The target is a DUF2116 family Zn-ribbon domain-containing protein from Bacteroidota.

Target sequence: MQTLVEKRCRECNKKLIGRADKKFCSDQCRTSFNNKLNSDENNYVRNVNNILRRNRRILKELNKTGKSKVSRERLNEKGFDFLYHTSSYKTKEGSLYYYCYEQGYLPVENNYYLLVVRKEYP

Starting binder: SRRRNLLDRGDFSALAGAAPAEIERAARVLERRYGVPEALELLREFREPAAGVSERHARDHFAVLLVFQRGVSEERVERIFRDASQ

The two are predicted to dock like this:
């Protein structure tokens, strides 16, 4: 005699009949449940990626005009988010460049930033 | 006499105020002595950002431009700076 604990589908809450390891009443419910879990995780990753893409676009726009030094105020006005970058590069003299993909920026004196592009992406 | 150009003096922040002839002479040294492609355009791009920054930041930014925008090896960049400081 199998002692039955009342199990319910994790998605639709119907009673489950069968093996002790059964978790869903159907493939449709299993798929729906897993899609909801993945959606929340994907939203977080997508939001960070959107910030990085916006930062990259801002840097590219400011460097496109031939101006390679910009103020912190100018970056703030464009909506730049200083908390997010993809990588950094430390020079032998100790200067630390931050990169949003190929678009780099170096903090310098008086709240200015020097801009540089590295050609590491096709 | 060979210390007449700005690179030989190791004063990269001074490029911001340098006369066009000095920039052209420095560009020829970079091209002929060190094989830096398109050195004149590189120096013209460098002049504005060098204004009002410390010599350390000016030197570092010039080095980064040489590597990332002209493909100059880090070993060759070190040679340029070593020769500039004697």

All structures and binding effects here, however plausible, were computed rather than measured.

## Step 1

Glu45Phe/Gly52Met gave a predicted affinity far below that of the starting design, the first reference. Glu45 in helix 3 had only grazed target Ser68, and Gly52 in the following loop had grazed target Glu109 and Asn110. The variant could not be placed reliably, which those faint contacts did not explain.

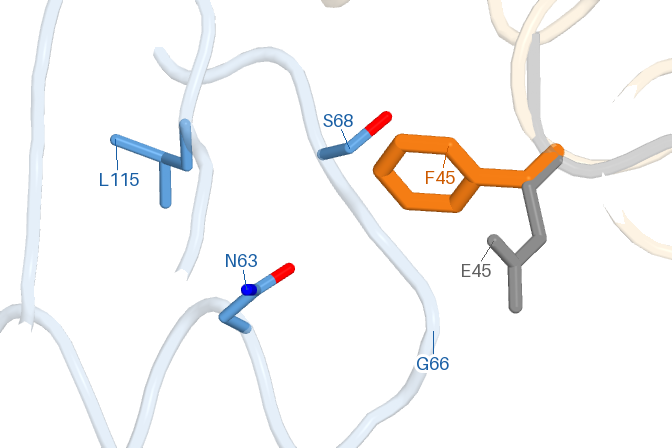
Glu45Phe on the earlier pose near target Gly66 and Ser68, with the old side chain gray, the new orange and target residues blue. Dashes in these pictures mark polar contacts in a single prediction; the text counts only contacts that most of the models share.

## Step 2

With Glu45Arg/Asp60Asn, the binder was expected to bind far less avidly. Asp60 in helix 4 had hydrogen-bonded to target Thr91 and Ser95. Asparagine keeps the shape but may have suited those hydroxyls less, though the charge reversal at 45 could also have mattered.

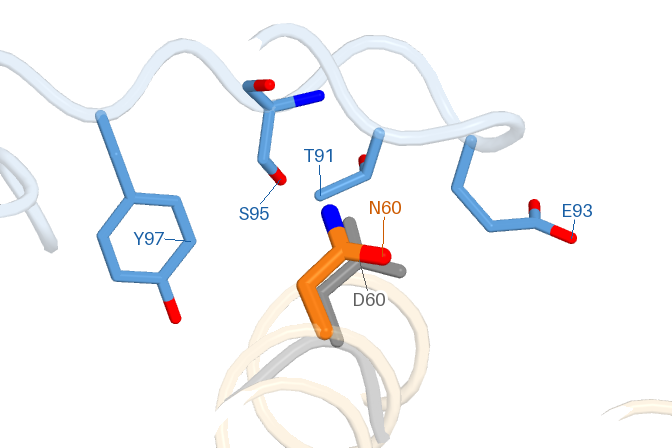
Asp60Asn on the earlier pose, with target Thr91, Glu93 and Ser95.

## Step 3

Gln69Ser/Glu78Pro greatly loosened the modelled hold, leaving no dependable pose. Gln69 had only brushed target Val116 and Val117, but Glu78 had formed a salt bridge with target Lys92. Proline removed that charge and may have distorted helix 5.

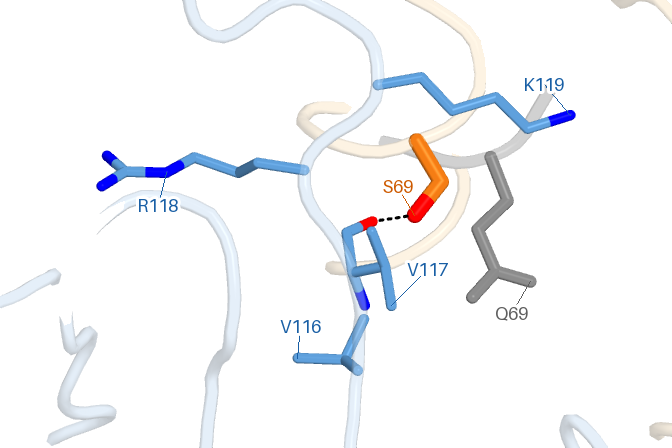
Gln69Ser, with target Val116, Val117 and Arg118.

## Step 4

The Arg56Tyr/Glu78Gln variant was a far worse predicted binder than the reference. Arg56 in helix 4 had hydrogen-bonded to target Ser95 and the backbone of Glu93. Both mutations removed a charge near an opposite one on the target, perhaps explaining why no clear pose emerged.

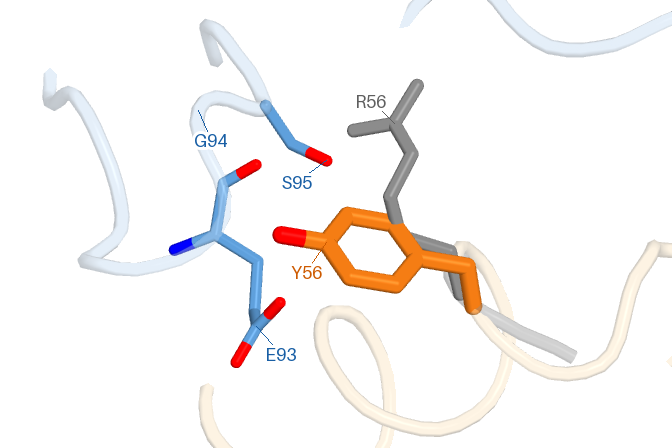
Arg56Tyr on the earlier pose, with target Glu93 and Ser95.

## Step 5

His61Gln/Phe68Leu/Glu74Gln was computed to lose much affinity. His61 had hydrogen-bonded to target Tyr97, Phe68 had rested against target Tyr99 and Arg118, and Glu74 had hydrogen-bonded to target Tyr89. Losing two rings from helix 4 plausibly hurt packing against the target's strands.

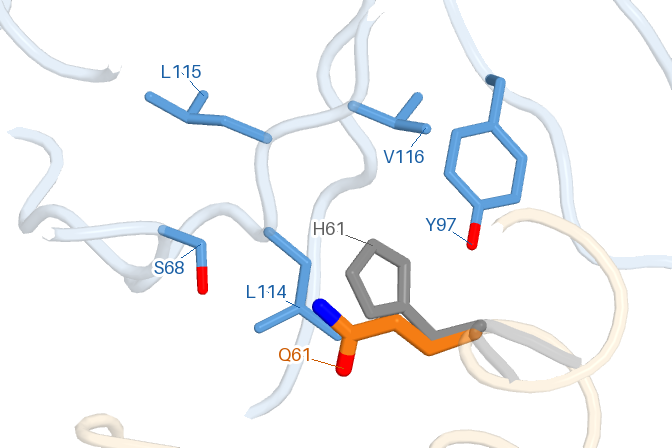
His61Gln on the earlier pose, with target Tyr97, Leu114 and Val116.

## Step 6

For Glu45Arg/Arg56Ser/Arg59Ile, the prediction was sharply reduced binding. Arg59 had formed a salt bridge with target Glu93, which Arg56 also touched. Removing both positive charges there may have contributed, alongside the reversal at 45.

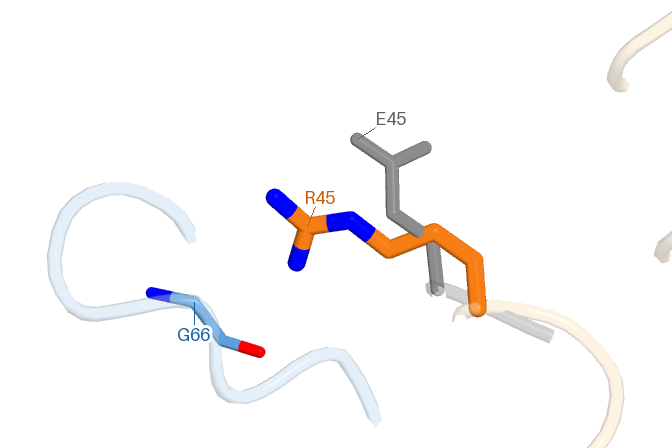
Glu45Arg on the earlier pose, with target Gly66.

## Step 7

Ala51Ile/Leu65Met left predicted affinity far behind the reference. The backbone of Ala51 had hydrogen-bonded to target Lys69, and Leu65 had touched target Val116. Branched isoleucine may have crowded the binder's loop, but without a trustworthy pose the cause stayed unclear.

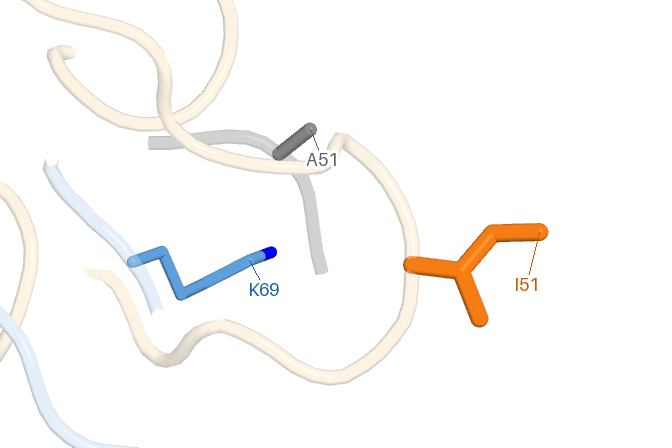
Ala51Ile on the earlier pose, with target Lys69.

## Step 8

With Pro49Leu/Ala63Arg/Val67Lys, the binder was expected to bind more avidly, and this became the reference. Pro49 in helix 3 had scarcely reached the target. Leu49 lay against target Lys67, Ser68 and Lys69 and made a backbone hydrogen bond to the last, plausibly helped by the amide hydrogen that proline lacks. Arg63 added a salt bridge to target Glu93, while binder Lys67 made no lasting contact. Binder His61 and Phe68 gained packing on target Val116, and Glu74 lost its hydrogen bond.

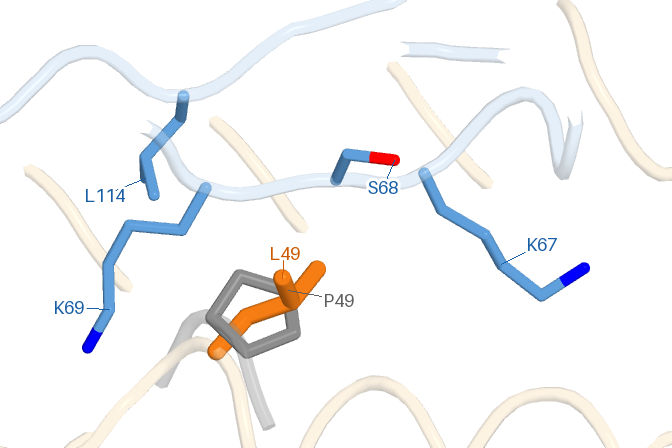
Pro49Leu, with target Lys67, Ser68, Lys69 and Leu114.

## Step 9

Asp60Glu/Arg63Leu loosened the modelled hold. Glu60 kept the hydrogen bonds to target Thr91 and Ser95, but still held a negative charge beside target Glu93. Leu63 gave up the salt bridge that had probably offset this repulsion, and binder His61 lost a backbone hydrogen bond to target Tyr97.

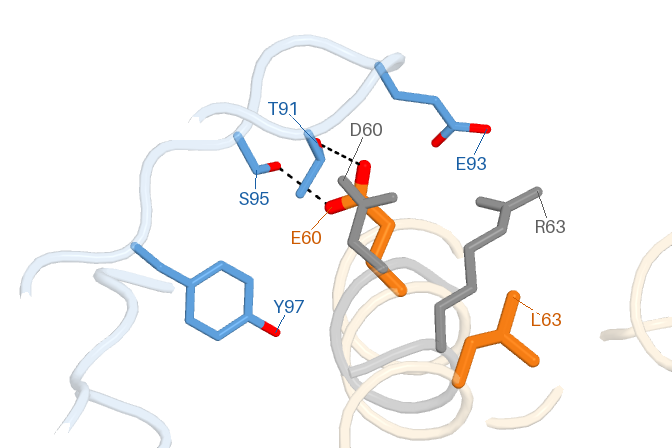
Asp60Glu and Arg63Leu, with target Thr91, Glu93 and Ser95.

## Step 10

Leu49Glu/Val53Ala/Glu78Lys made a far worse predicted binder, with no reliable pose. Leu49 had packed along target residues 67 to 69 and Val53 on target Val108, so lost hydrophobic contact was a likely cause. Glu78 had only skimmed target Lys92 in this reference, though a lysine could have repelled it.

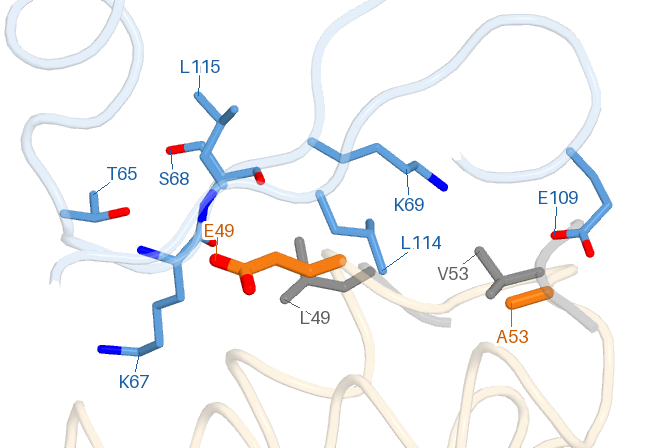
Leu49Glu and Val53Ala on the earlier pose, with target Lys67, Lys69 and Leu114.

## Step 11

Arg59His/Asp60Tyr brought a large computed loss in affinity. Histidine was unlikely to sustain Arg59's salt bridge to target Glu93, and tyrosine was probably too bulky for the place Asp60 had held against target Thr91 and Ser95.

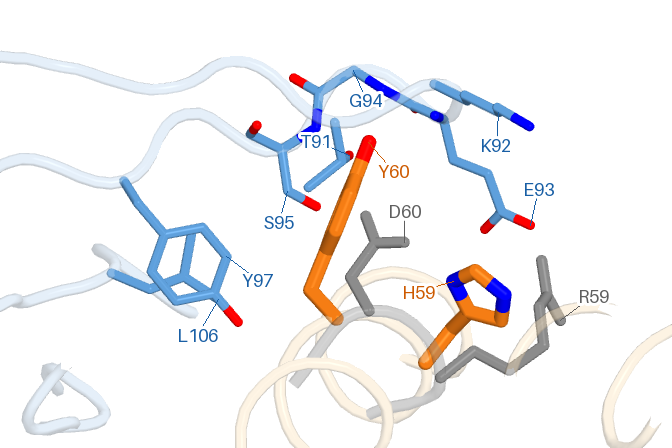
Arg59His and Asp60Tyr on the earlier pose, with target Thr91, Glu93 and Ser95.

## Step 12

For Asp60Ser/Gly71Asp, the prediction was enhanced binding, and both mutations were carried forward. Ser60 kept the hydrogen bonds to target Thr91 and Ser95 and replaced the repulsion from Glu93 with a hydrogen bond. Asp71, in the loop after helix 4, formed a salt bridge with target Lys119 where glycine had made no steady contact. Binder Lys67 also gained a hydrogen bond to target Tyr89. The two mutations' shares could not be separated.

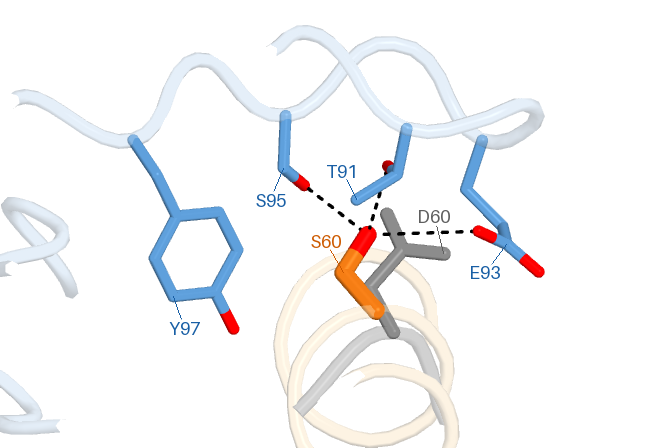
Asp60Ser, with target Thr91, Glu93 and Ser95.

## Step 13

Arg56Ser/Arg70Gln roughly equalled the reference in predicted affinity and was not kept. Ser56 gave up most of the arginine's contact with target Glu93 and Ser95, while Gln70 removed a positive charge near target Lys67. The effects may have cancelled, or both been small. Either way, Arg56 appeared dispensable in this background.

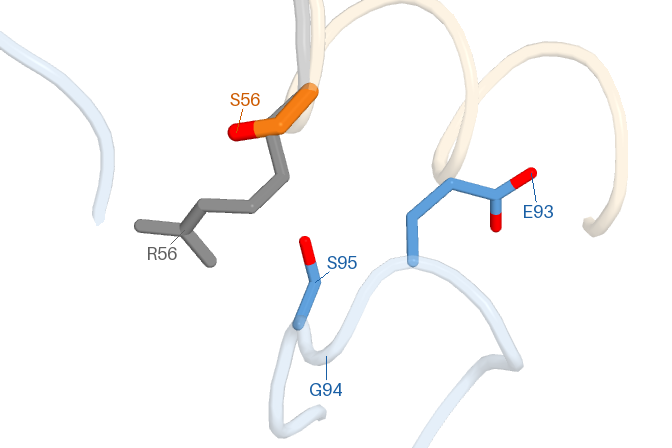
Arg56Ser, with target Glu93 and Ser95.

## Step 14

With His57Asp/Ser60Asp/Lys67Arg, the binder was expected to bind far less avidly. Asp57 gained a hydrogen bond to target Ser95 but lost the histidine's bond to Glu109 and packing on Leu106. Asp60 restored the repulsion from target Glu93, and Arg67 lost the bond to target Tyr89. Added acids near the target's glutamates probably contributed.

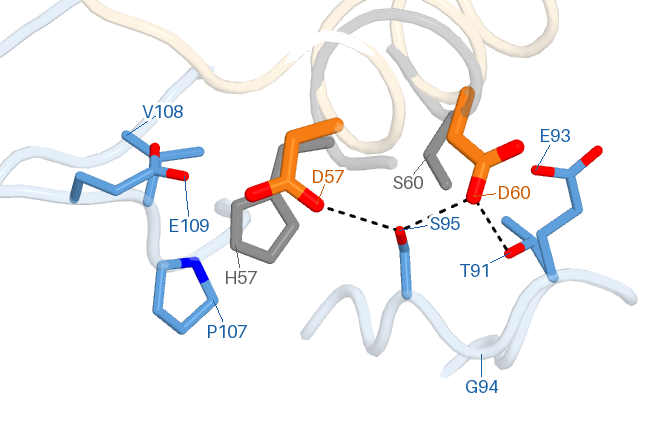
His57Asp and Ser60Asp, with target Glu93, Ser95, Val108 and Glu109.

## Step 15

Arg56Glu/Ser60Glu/Phe68Glu loosened the modelled hold. Glu56 hardly touched target Glu93, and Glu60 put a like charge beside it, the likeliest liability. Glu68 still packed on target Arg118, added Val116 and hydrogen-bonded to the Lys119 backbone, so losing the ring was not clearly to blame.

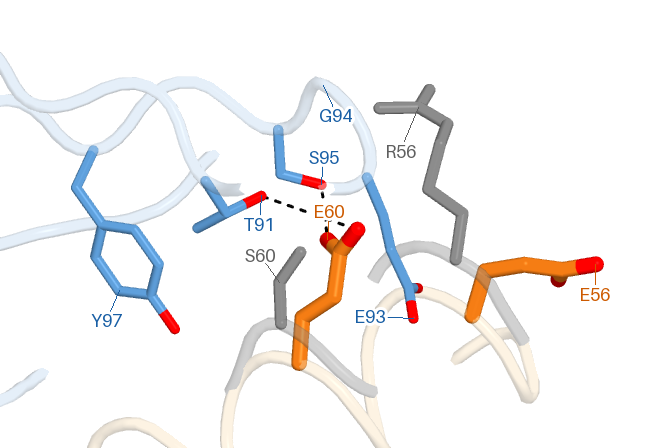
Arg56Glu and Ser60Glu, with target Thr91, Glu93 and Ser95.

## Step 16

The Glu45Trp/Phe68Met/Glu78Trp variant was a far worse predicted binder and could not be placed with confidence. In this reference, Glu45 and Glu78 had formed salt bridges with target Lys67 and Lys92, respectively, which tryptophan cannot do. Methionine also replaced the ring that had rested on target Arg118.

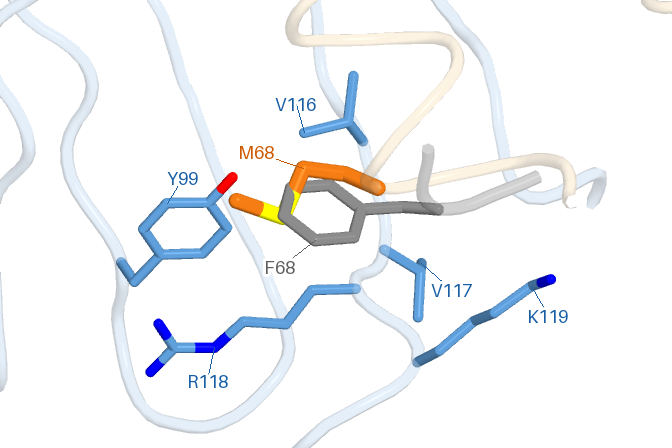
Phe68Met, with target Tyr99, Val116 and Arg118.

## Step 17

Leu42Phe/Arg70Glu gave a computed gain in affinity and became the reference. Leu42 in helix 3 had made no steady contact, whereas Phe42 packed on target Lys67. Glu70 turned repulsion from that same lysine into a salt bridge. The pair plausibly suited both the lysine's hydrocarbon stem and its charged tip.

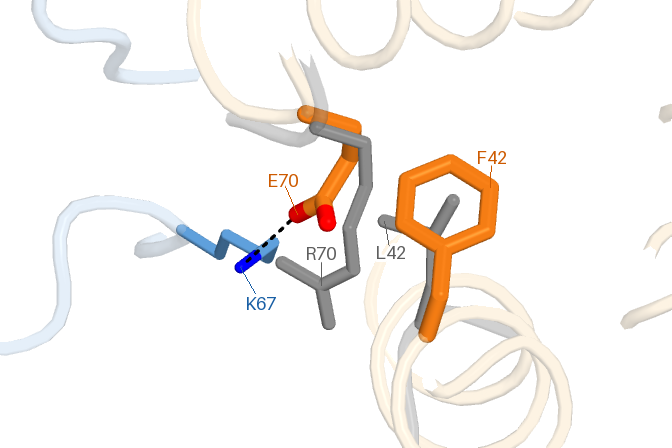
Leu42Phe and Arg70Glu, with target Lys67.

## The resulting design

The best design combined the mutations of steps 8, 12 and 17. It was predicted to bind far better than the start, with a confidently modelled interface.

Final binder: SRRRNLLDRGDFSALAGAAPAEIERAARVLERRYGVPEALEFLREFRELAAGVSERHARSHFRVLLKFQEDVSEERVERIFRDASQ

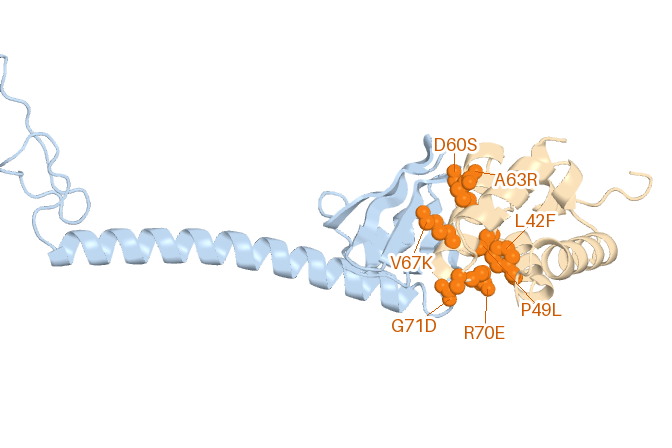
The final complex, target pale blue and binder pale orange, with side chains that differ from the start as orange spheres.

## What the target wants

The predictions favored a binder that laid helix 4 across the target's strands and complemented the surrounding charges. No mutation was tested alone, so these preferences are inferences.

At the center, the models favored rings at binder positions 57, 61 and 68 and aliphatic side chains at 53, 64 and 65, covering target Tyr89, Tyr97, Leu106, Val108, Leu114, Val116 and Arg118. Binder Ser54 and His57 hydrogen-bonded to target Glu109, and binder Lys67 to Tyr89. Around target Thr91, Glu93 and Ser95, the best arrangement was a small, neutral hydroxyl at 60, with arginines at 59 and 63.

The target's lysines were best met by acids: Glu45 and Glu70 for Lys67, Asp71 for Lys119, and Glu78 for Lys92. Binder Phe42 and Leu49 added hydrophobic packing around target Lys67, and the backbone at 49 and 51 hydrogen-bonded to target Lys69.

The predictions argued against acidic or bulky residues at 60, a positive charge at 70, and stripping hydrophobic contact from 49 and 53. Every variant that replaced Glu45, Phe68 or Glu78 also had weaker predicted binding, though always in company with other mutations.